Scientist: The target is a cupin domain-containing protein, with this sequence: MIIRDLAECPVTDARDGTHLCELLHPSHFSGGVGVRFSLAHAYLEPGEVSYSHRLTGSHEVYYILSGTGVMHIGGETEPVCAGQAVYIPVGAVQYIENTGVERLIFLAIVDPMWVADGDERVG

The starting antibody Fv, numbered sequentially along each chain, is: VH: QVQLVQSGAEVKKPGASVKVSCKAFGYTFTDYAIHWVRQAPGQGLEWVGWIWPIIAITNYAQKFQGRVTMTRDTSISTAYMELSRLRSDDTAVYYCARADEFYASLDIWGQGTMVTVSS VL: DIQMTQSPSSVSASVGDRVTIACRASESIDNELNWYQQRPGKAPQLLIYAADKLASGVPSRFSGSGSGTDFTLTINSLQPEDFATYYCQQTFGYPRTFGGGTKLEIK

The predicted pose of the binder on its target:
Amino acid sequence: MIIRDLAECPVTDARDGTHLCELLHPSHFSGGVGVRFSLAHAYLEPGEVSYSHRLTGSHEVYYILSGTGVMHIGGETEPVCAGQAVYIPVGAVQYIENTGVERLIFLAIVDPMWVADGDERVG
Amino acid sequence: QVQLVQSGAEVKKPGASVKVSCKAFGYTFTDYAIHWVRQAPGQGLEWVGWIWPIIAITNYAQKFQGRVTMTRDTSISTAYMELSRLRSDDTAVYYCARADEFYASLDIWGQGTMVTVSS
Amino acid sequence: DIQMTQSPSSVSASVGDRVTIACRASESIDNELNWYQQRPGKAPQLLIYAADKLASGVPSRFSGSGSGTDFTLTINSLQPEDFATYYCQQTFGYPRTFGGGTKLEIK
Repeated sequence: MIIRDLAECPVTDARDGTHLCELLHPSHFSGGVGVRFSLAHAYLEPGEVSYSHRLTGSHEVYYILSGTGVMHIGGETEPVCAGQAVYIPVGAVQYIENTGVERLIFLAIVDPMWVADGDERVG
Repeated sequence: QVQLVQSGAEVKKPGASVKVSCKAFGYTFTDYAIHWVRQAPGQGLEWVGWIWPIIAITNYAQKFQGRVTMTRDTSISTAYMELSRLRSDDTAVYYCARADEFYASLDIWGQGTMVTVSS
Repeated sequence: DIQMTQSPSSVSASVGDRVTIACRASESIDNELNWYQQRPGKAPQLLIYAADKLASGVPSRFSGSGSGTDFTLTINSLQPEDFATYYCQQTFGYPRTFGGGTKLEIK
């Protein structure tokens, strides 16, 4: 049984400027985890905006856990809030901003799993 | 034992093509990108490009665009680099290397494949 | 392209010396800088990743520092097996680029 606790997950700054920790990644559980996606817990402080980036080989889903913000995907713009899932197509240039007064917290699901070489900052 | 084992040395004429293989052992081949880096005799390291084997996505340095093709066969955990329209200045040792998924550092290297292009 | 400039291009030192090698990026690369060691006739080996993290199995006499554009590899108490060529590499942008190398010779 594999359980990952957010309290034991070191927070780092991602290339896109979000504050995140990786909860599950297949490469860290060799021989034991059959999934091909990765799962991270991410947040932005009020007023923060992620850098524009794209995933060259992976689909991405944000699931909003709390807060409010605005999602930008390939020129489209939509408000987001808790309880929503956001699909980000392969190769799409995207960024998210926290327009609220509290932390914008979301899960990032990347399929196939996130790798640094596949994550390109655009601008 | 994690390792990358490359095919043997090649001697080619200008205008020919070469295909170098890189077989992975001891890890899940599709989890990691494979980079290709070359080194001309007495010179430094030059990045050629990478392939991510899980979905065969590639990224090539602009100077090789149109001449290089990177492929893989996941059933035998092997990556390939093919370089066409060879010139004498393509003479180099060609390395494959595994990139760490989080830092993109090249943590495992093949032994290198010498490719000599001479008339 | 992000250009990586290494200095010096070569250095001679004695066993037991402290050696410092510099690497400068043409633009900020945050901490996305790796160091490799290449012994004569061998493939490169990773020494340092993310500017200051030791790769597995690398002796503690090696250390890395820096962020932004200026980076340093330091070898404390030089050993005979440390004479080699050292390369920095940035992973911030594409294409991936290496410094020109620093050849370390033991007198």

Colleague: All the structures and binding outcomes we discuss come from computational prediction rather than measurement.

Scientist: How would you describe the impact of methionine in place of light Phe92?

Colleague: Negative, going by the prediction. In CDR-L3, the phenylalanine rests against target Arg121, whereas the methionine variant has no reliable placement on the target. A flat ring may suit arginine better than a flexible chain does.

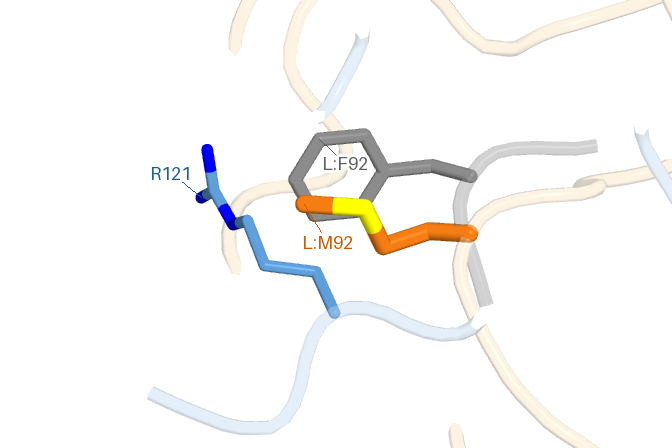
Methionine in place of light Phe92 near target Arg121, with the old side chain gray, the new one orange and the target blue. Here and below, any dashes link polar atoms that lie close in one sampled model; the text counts only contacts that most of the models share.

Scientist: What is the net effect of tyrosine in place of heavy Phe102?

Colleague: A net loss in predicted binding. This CDR-H3 ring lies against target Glu22, His25, His28 and Trp114. Tyrosine adds only a hydroxyl, which may be hard to accommodate there, but its complex is too uncertain to tell.

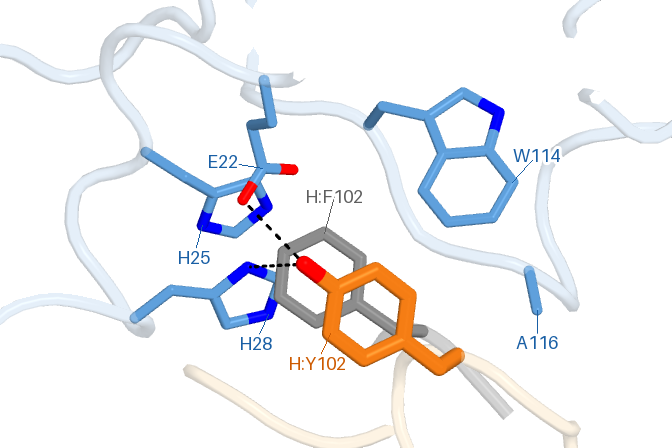
Tyrosine in place of heavy Phe102, with target Glu22, His25, His28 and Trp114.

Scientist: What does aspartate in place of light Thr91 do to binding strength?

Colleague: Computed binding strength decreases. The CDR-L3 threonine only grazes target Arg15. An acid could in principle pair with that arginine, but no dependable binding arrangement emerges, and so faint a contact doesn't explain the loss.

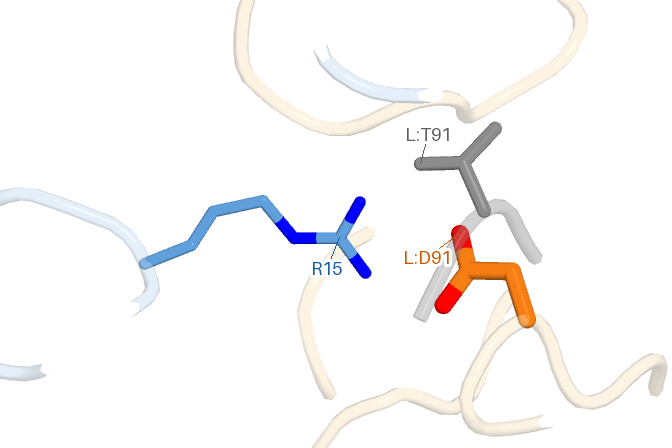
Aspartate in place of light Thr91, with target Arg15.

Scientist: How does binding shift, if at all, with asparagine in place of heavy Tyr103?

Colleague: It is predicted to shift downward. The tyrosine just brushes target Ala116, and the variant's contacts are uncertain. Perhaps the ring helps shape CDR-H3.

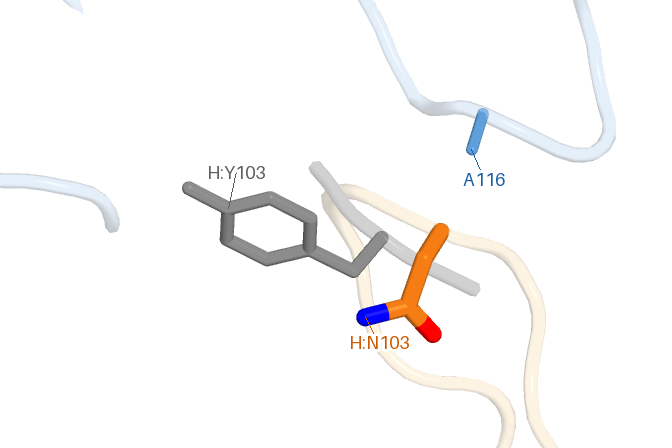
Asparagine in place of heavy Tyr103, with target Ala116.

Scientist: Does lysine in place of heavy Trp50 make the binder less effective?

Colleague: Yes, less effective as modelled. The CDR-H2 tryptophan lies against target Asp117. Lysine offers a complementary charge, yet the antibody finds no convincing fit, suggesting that the broad ring matters more.

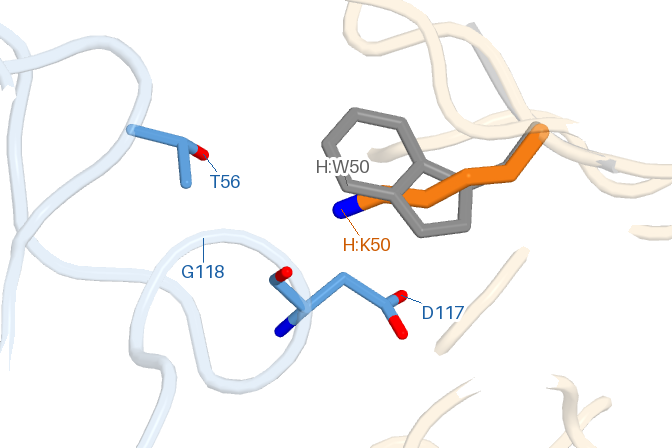
Lysine in place of heavy Trp50, overlaid on the baseline pose, with target Thr56, Asp117 and Gly118.

Scientist: Is the effect of asparagine in place of heavy Phe102 on affinity positive, negative or null?

Colleague: Negative, by prediction. The mutation removes the ring that meets target Glu22, His25, His28 and Trp114, and the pose becomes doubtful. A small neutral amide apparently offers nothing in compensation.

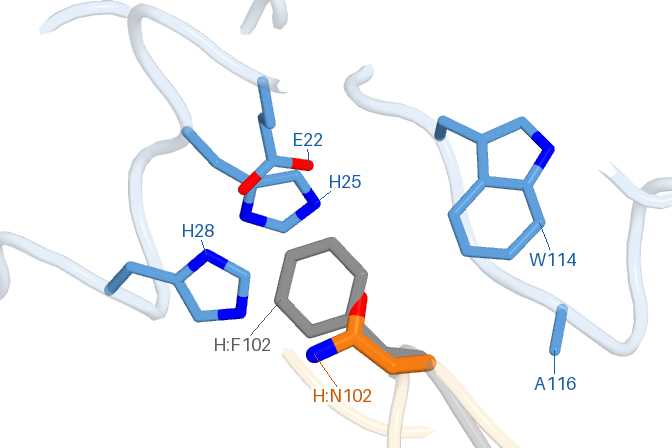
Asparagine in place of heavy Phe102, with target Glu22, His25, His28 and Trp114.

Scientist: How would you describe the impact of glycine in place of light Arg96?

Colleague: The expected impact is negative. This CDR-L3 arginine forms a salt bridge with target Asp117, despite sitting near the like charge of target Arg15. Glycine leaves the docking unresolved, so the bridge probably outweighs any repulsion.

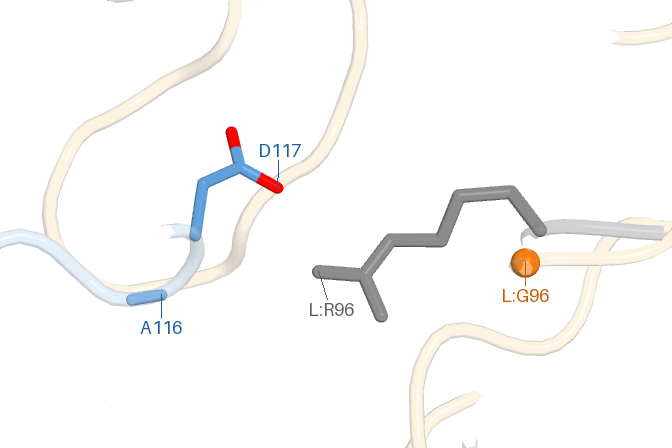
Glycine in place of light Arg96, overlaid on the baseline pose, with target Ala116 and Asp117.

Scientist: What is the net effect of glutamate in place of light Thr91?

Colleague: A net loss in modelled binding. Threonine skims target Arg15, and glutamate's longer reach yields no trustworthy complex. With both acids faring worse, this position may have trouble housing a negative charge.

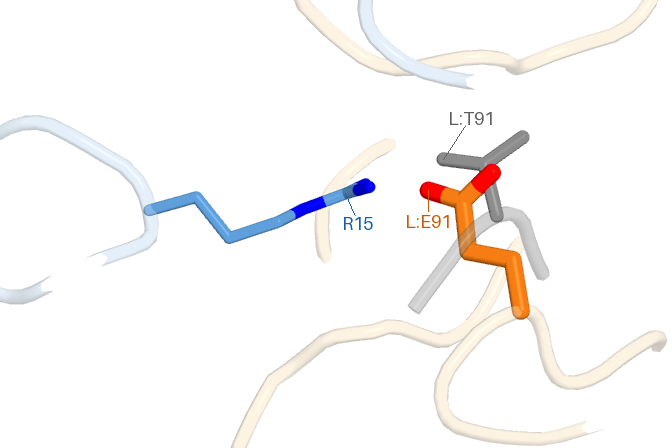
Glutamate in place of light Thr91, with target Arg15.

Scientist: What does tryptophan in place of light Glu32 do to binding strength?

Colleague: Predicted strength decreases, so the starting design is still the baseline. The CDR-L1 glutamate makes a salt bridge with target Arg15. A bulky neutral ring cannot supply that pairing, which may be why the variant lacks a settled position.

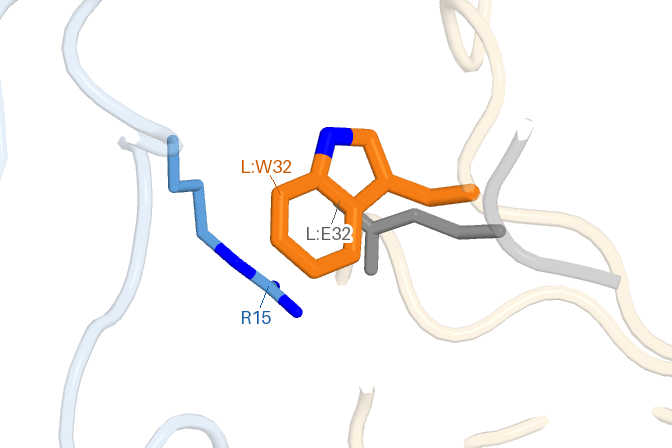
Tryptophan in place of light Glu32, with target Arg15.

Scientist: How does binding shift, if at all, with glutamate in place of heavy Phe102?

Colleague: It shifts upward in the prediction, and this becomes the baseline. The ring's packing against target Glu22, His25, His28 and Trp114 gives way to glancing contact with Trp114 and Ala116. Elsewhere, light Phe92 gains a backbone hydrogen bond to target Arg15. Since tyrosine and asparagine both do worse, simply adding polarity or removing the ring seems insufficient. The charge may help the antibody seat differently, but glutamate's own contacts don't explain the gain.

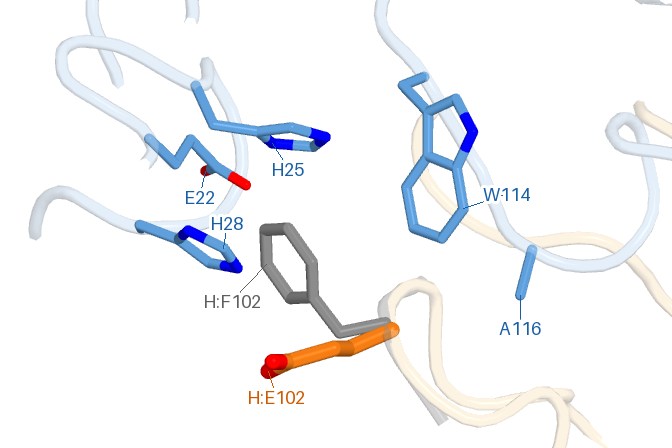
Glutamate in place of heavy Phe102, with target Glu22, His25, His28, Trp114 and Ala116.

Scientist: Does tyrosine in place of light Arg96 make this baseline less effective?

Colleague: Yes, it is predicted to be far less effective, so arginine stays. Tyrosine cannot reproduce the salt bridge to target Asp117, and no credible pose results. Together with glycine, this points to a need for positive charge rather than mere bulk.

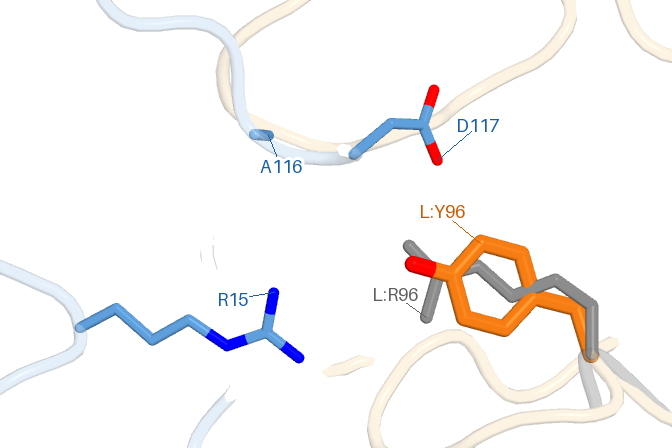
Tyrosine in place of light Arg96, overlaid on the baseline pose, with target Arg15, Ala116 and Asp117.

Scientist: Is the effect of tyrosine in place of heavy Asp31 positive, negative or null?

Colleague: Strongly positive for computed affinity, and the mutation joins the baseline. The CDR-H1 aspartate forms a salt bridge with target Arg36 and touches Met113. Tyrosine gives up the bridge, keeps Met113 and reaches Pro26 and Ser27 in a target helix. Heavy Glu101 also regains a hydrogen bond to target Ser27, and light Glu32 adds a salt bridge to target Arg121. Aromatic rings pack well against proline and methionine, so that broader contact plausibly steadies the whole interface.

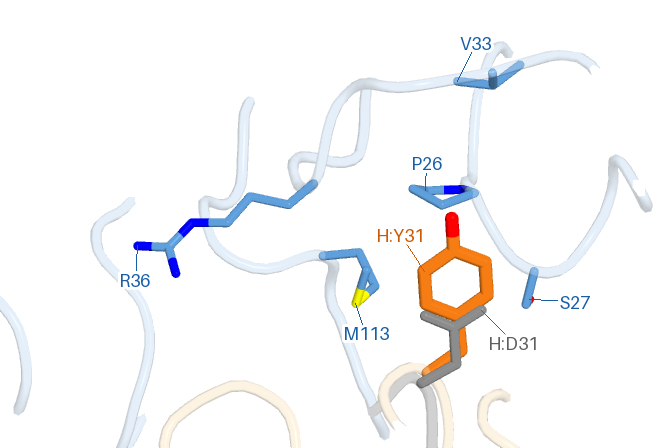
Tyrosine in place of heavy Asp31, with target Pro26, Ser27, Arg36 and Met113.

Scientist: How would you describe the impact of proline in place of heavy Glu101?

Colleague: Negligible, by prediction, and the baseline stands. Proline loses this CDR-H3 residue's hydrogen bonds to target Ser27 and His28, but keeps the packing with His25 and Val115 and the backbone-to-backbone bond with Ala116. Heavy Ala33 also stops packing against target Asp117. The retained contacts appear sufficient.

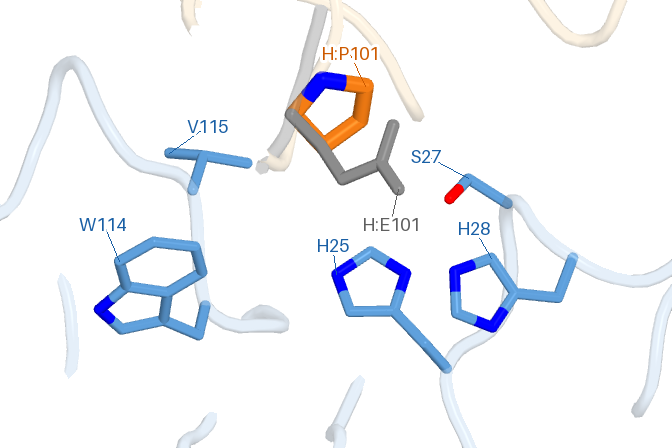
Proline in place of heavy Glu101, with target His25, Ser27, His28 and Val115.

Scientist: What is the net effect of lysine in place of heavy Ile55?

Colleague: No net effect is expected, so isoleucine stays. From CDR-H2 it contacts target Gly57 and Pro112. Lysine keeps Pro112 but brings its charge near target Arg36, while heavy Ile57 picks up the contact with target Gly57. That handover may offset any cost.

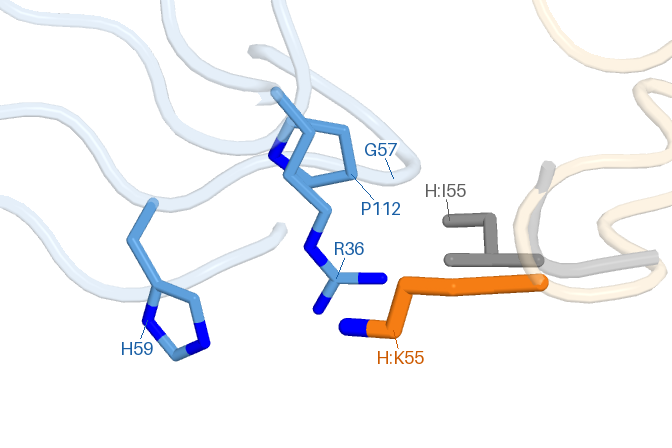
Lysine in place of heavy Ile55, with target Arg36, Gly57 and Pro112.

Scientist: What does threonine in place of heavy Ala33 do to binding strength?

Colleague: Modelled strength increases, and this step is carried forward. The CDR-H1 alanine sits against target Asp117, and threonine keeps that contact while adding a hydrogen bond. Heavy His35 loses its packing on Asp117 and light Tyr94 loses a hydrogen bond to it, but a hydroxyl well placed for the aspartate seems worth the trade.

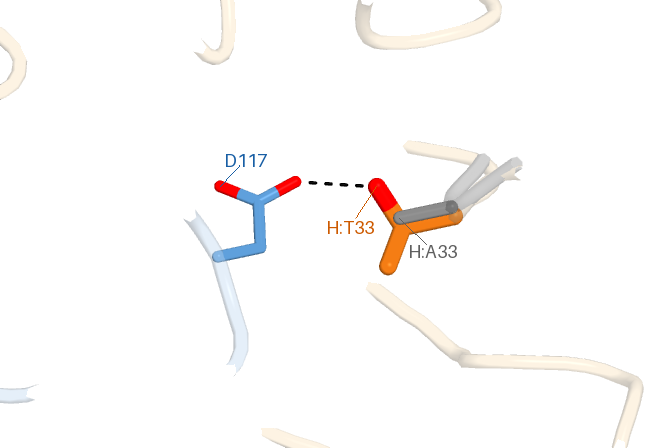
Threonine in place of heavy Ala33, with target Asp117.

Scientist: On this baseline, how does binding shift, if at all, with proline in place of heavy Glu101?

Colleague: Predicted binding doesn't appreciably shift, and glutamate remains. Again the hydrogen bonds to target Ser27 and His28 go, while the contacts with His25, Val115 and the Ala116 backbone persist. Those side-chain bonds look dispensable in both settings.

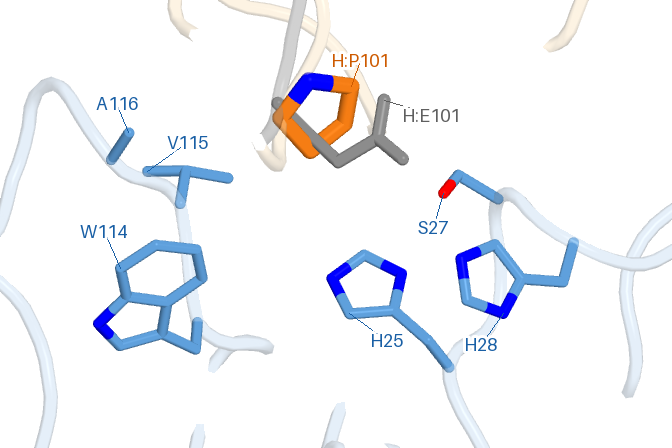
Proline in place of heavy Glu101, with target His25, Ser27, His28, Val115 and Ala116.

Scientist: Does serine in place of heavy Glu101 make the binder less effective?

Colleague: No, it is about equally effective as computed, and the baseline is unchanged. Serine keeps the hydrogen bond to target Ser27, the packing with Val115 and the backbone bond to Ala116, but loses His25 and His28. Heavy Tyr32 now meets target Ser27, while light Thr91 loses its backbone bond to target Arg15. Glutamate, proline and serine all share the Val115 and Ala116 contacts, which may be what counts here.

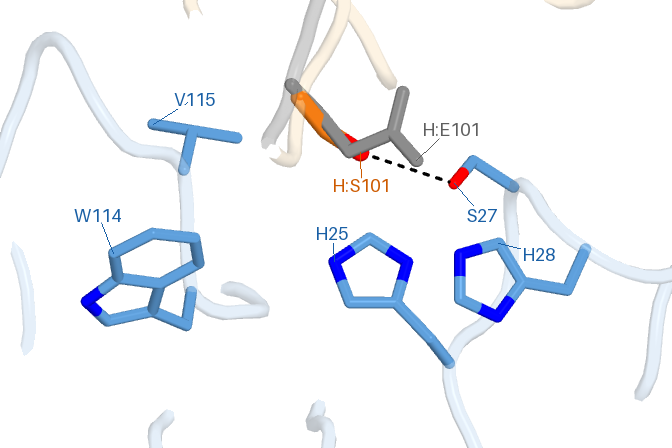
Serine in place of heavy Glu101, with target His25, Ser27, His28 and Val115.

Scientist: Which design is best overall?

Colleague: The one carrying heavy Tyr31, Thr33 and Glu102. It is predicted to bind far better than the start, with a confidently modelled interface. Its sequence is: VH: QVQLVQSGAEVKKPGASVKVSCKAFGYTFTYYTIHWVRQAPGQGLEWVGWIWPIIAITNYAQKFQGRVTMTRDTSISTAYMELSRLRSDDTAVYYCARADEEYASLDIWGQGTMVTVSS VL: DIQMTQSPSSVSASVGDRVTIACRASESIDNELNWYQQRPGKAPQLLIYAADKLASGVPSRFSGSGSGTDFTLTINSLQPEDFATYYCQQTFGYPRTFGGGTKLEIK

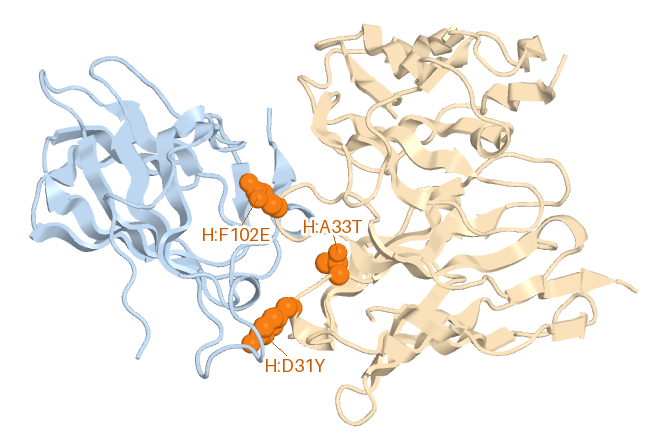
The whole final complex, with the target pale blue, the binder pale orange and side chains that differ from the start as orange spheres.

Scientist: What does this target want from a binder?

Colleague: The predictions favor surrounding target Asp117 with a positive charge at light 96, a broad ring at heavy 50, and hydrogen bonds from heavy Thr33, heavy His35 and, to its backbone, light Tyr94. They favor an acid at light 32 for target Arg15 and Arg121, and phenylalanine at light 92 against Arg121. Tyrosine at heavy 31 suits target Pro26, Ser27 and Met113, while heavy Trp52, Ile54 and Ile55 cover the area around target Pro112.

At heavy 102, glutamate is preferred to phenylalanine, tyrosine or asparagine, for unclear reasons. Heavy 101 tolerates proline or serine with its backbone bond intact, and heavy 55 tolerates lysine. The predictions argue against acids at light 91, asparagine at heavy 103, giving up the charges at light 32 and 96, and trading the rings at heavy 50 and light 92 for flexible chains.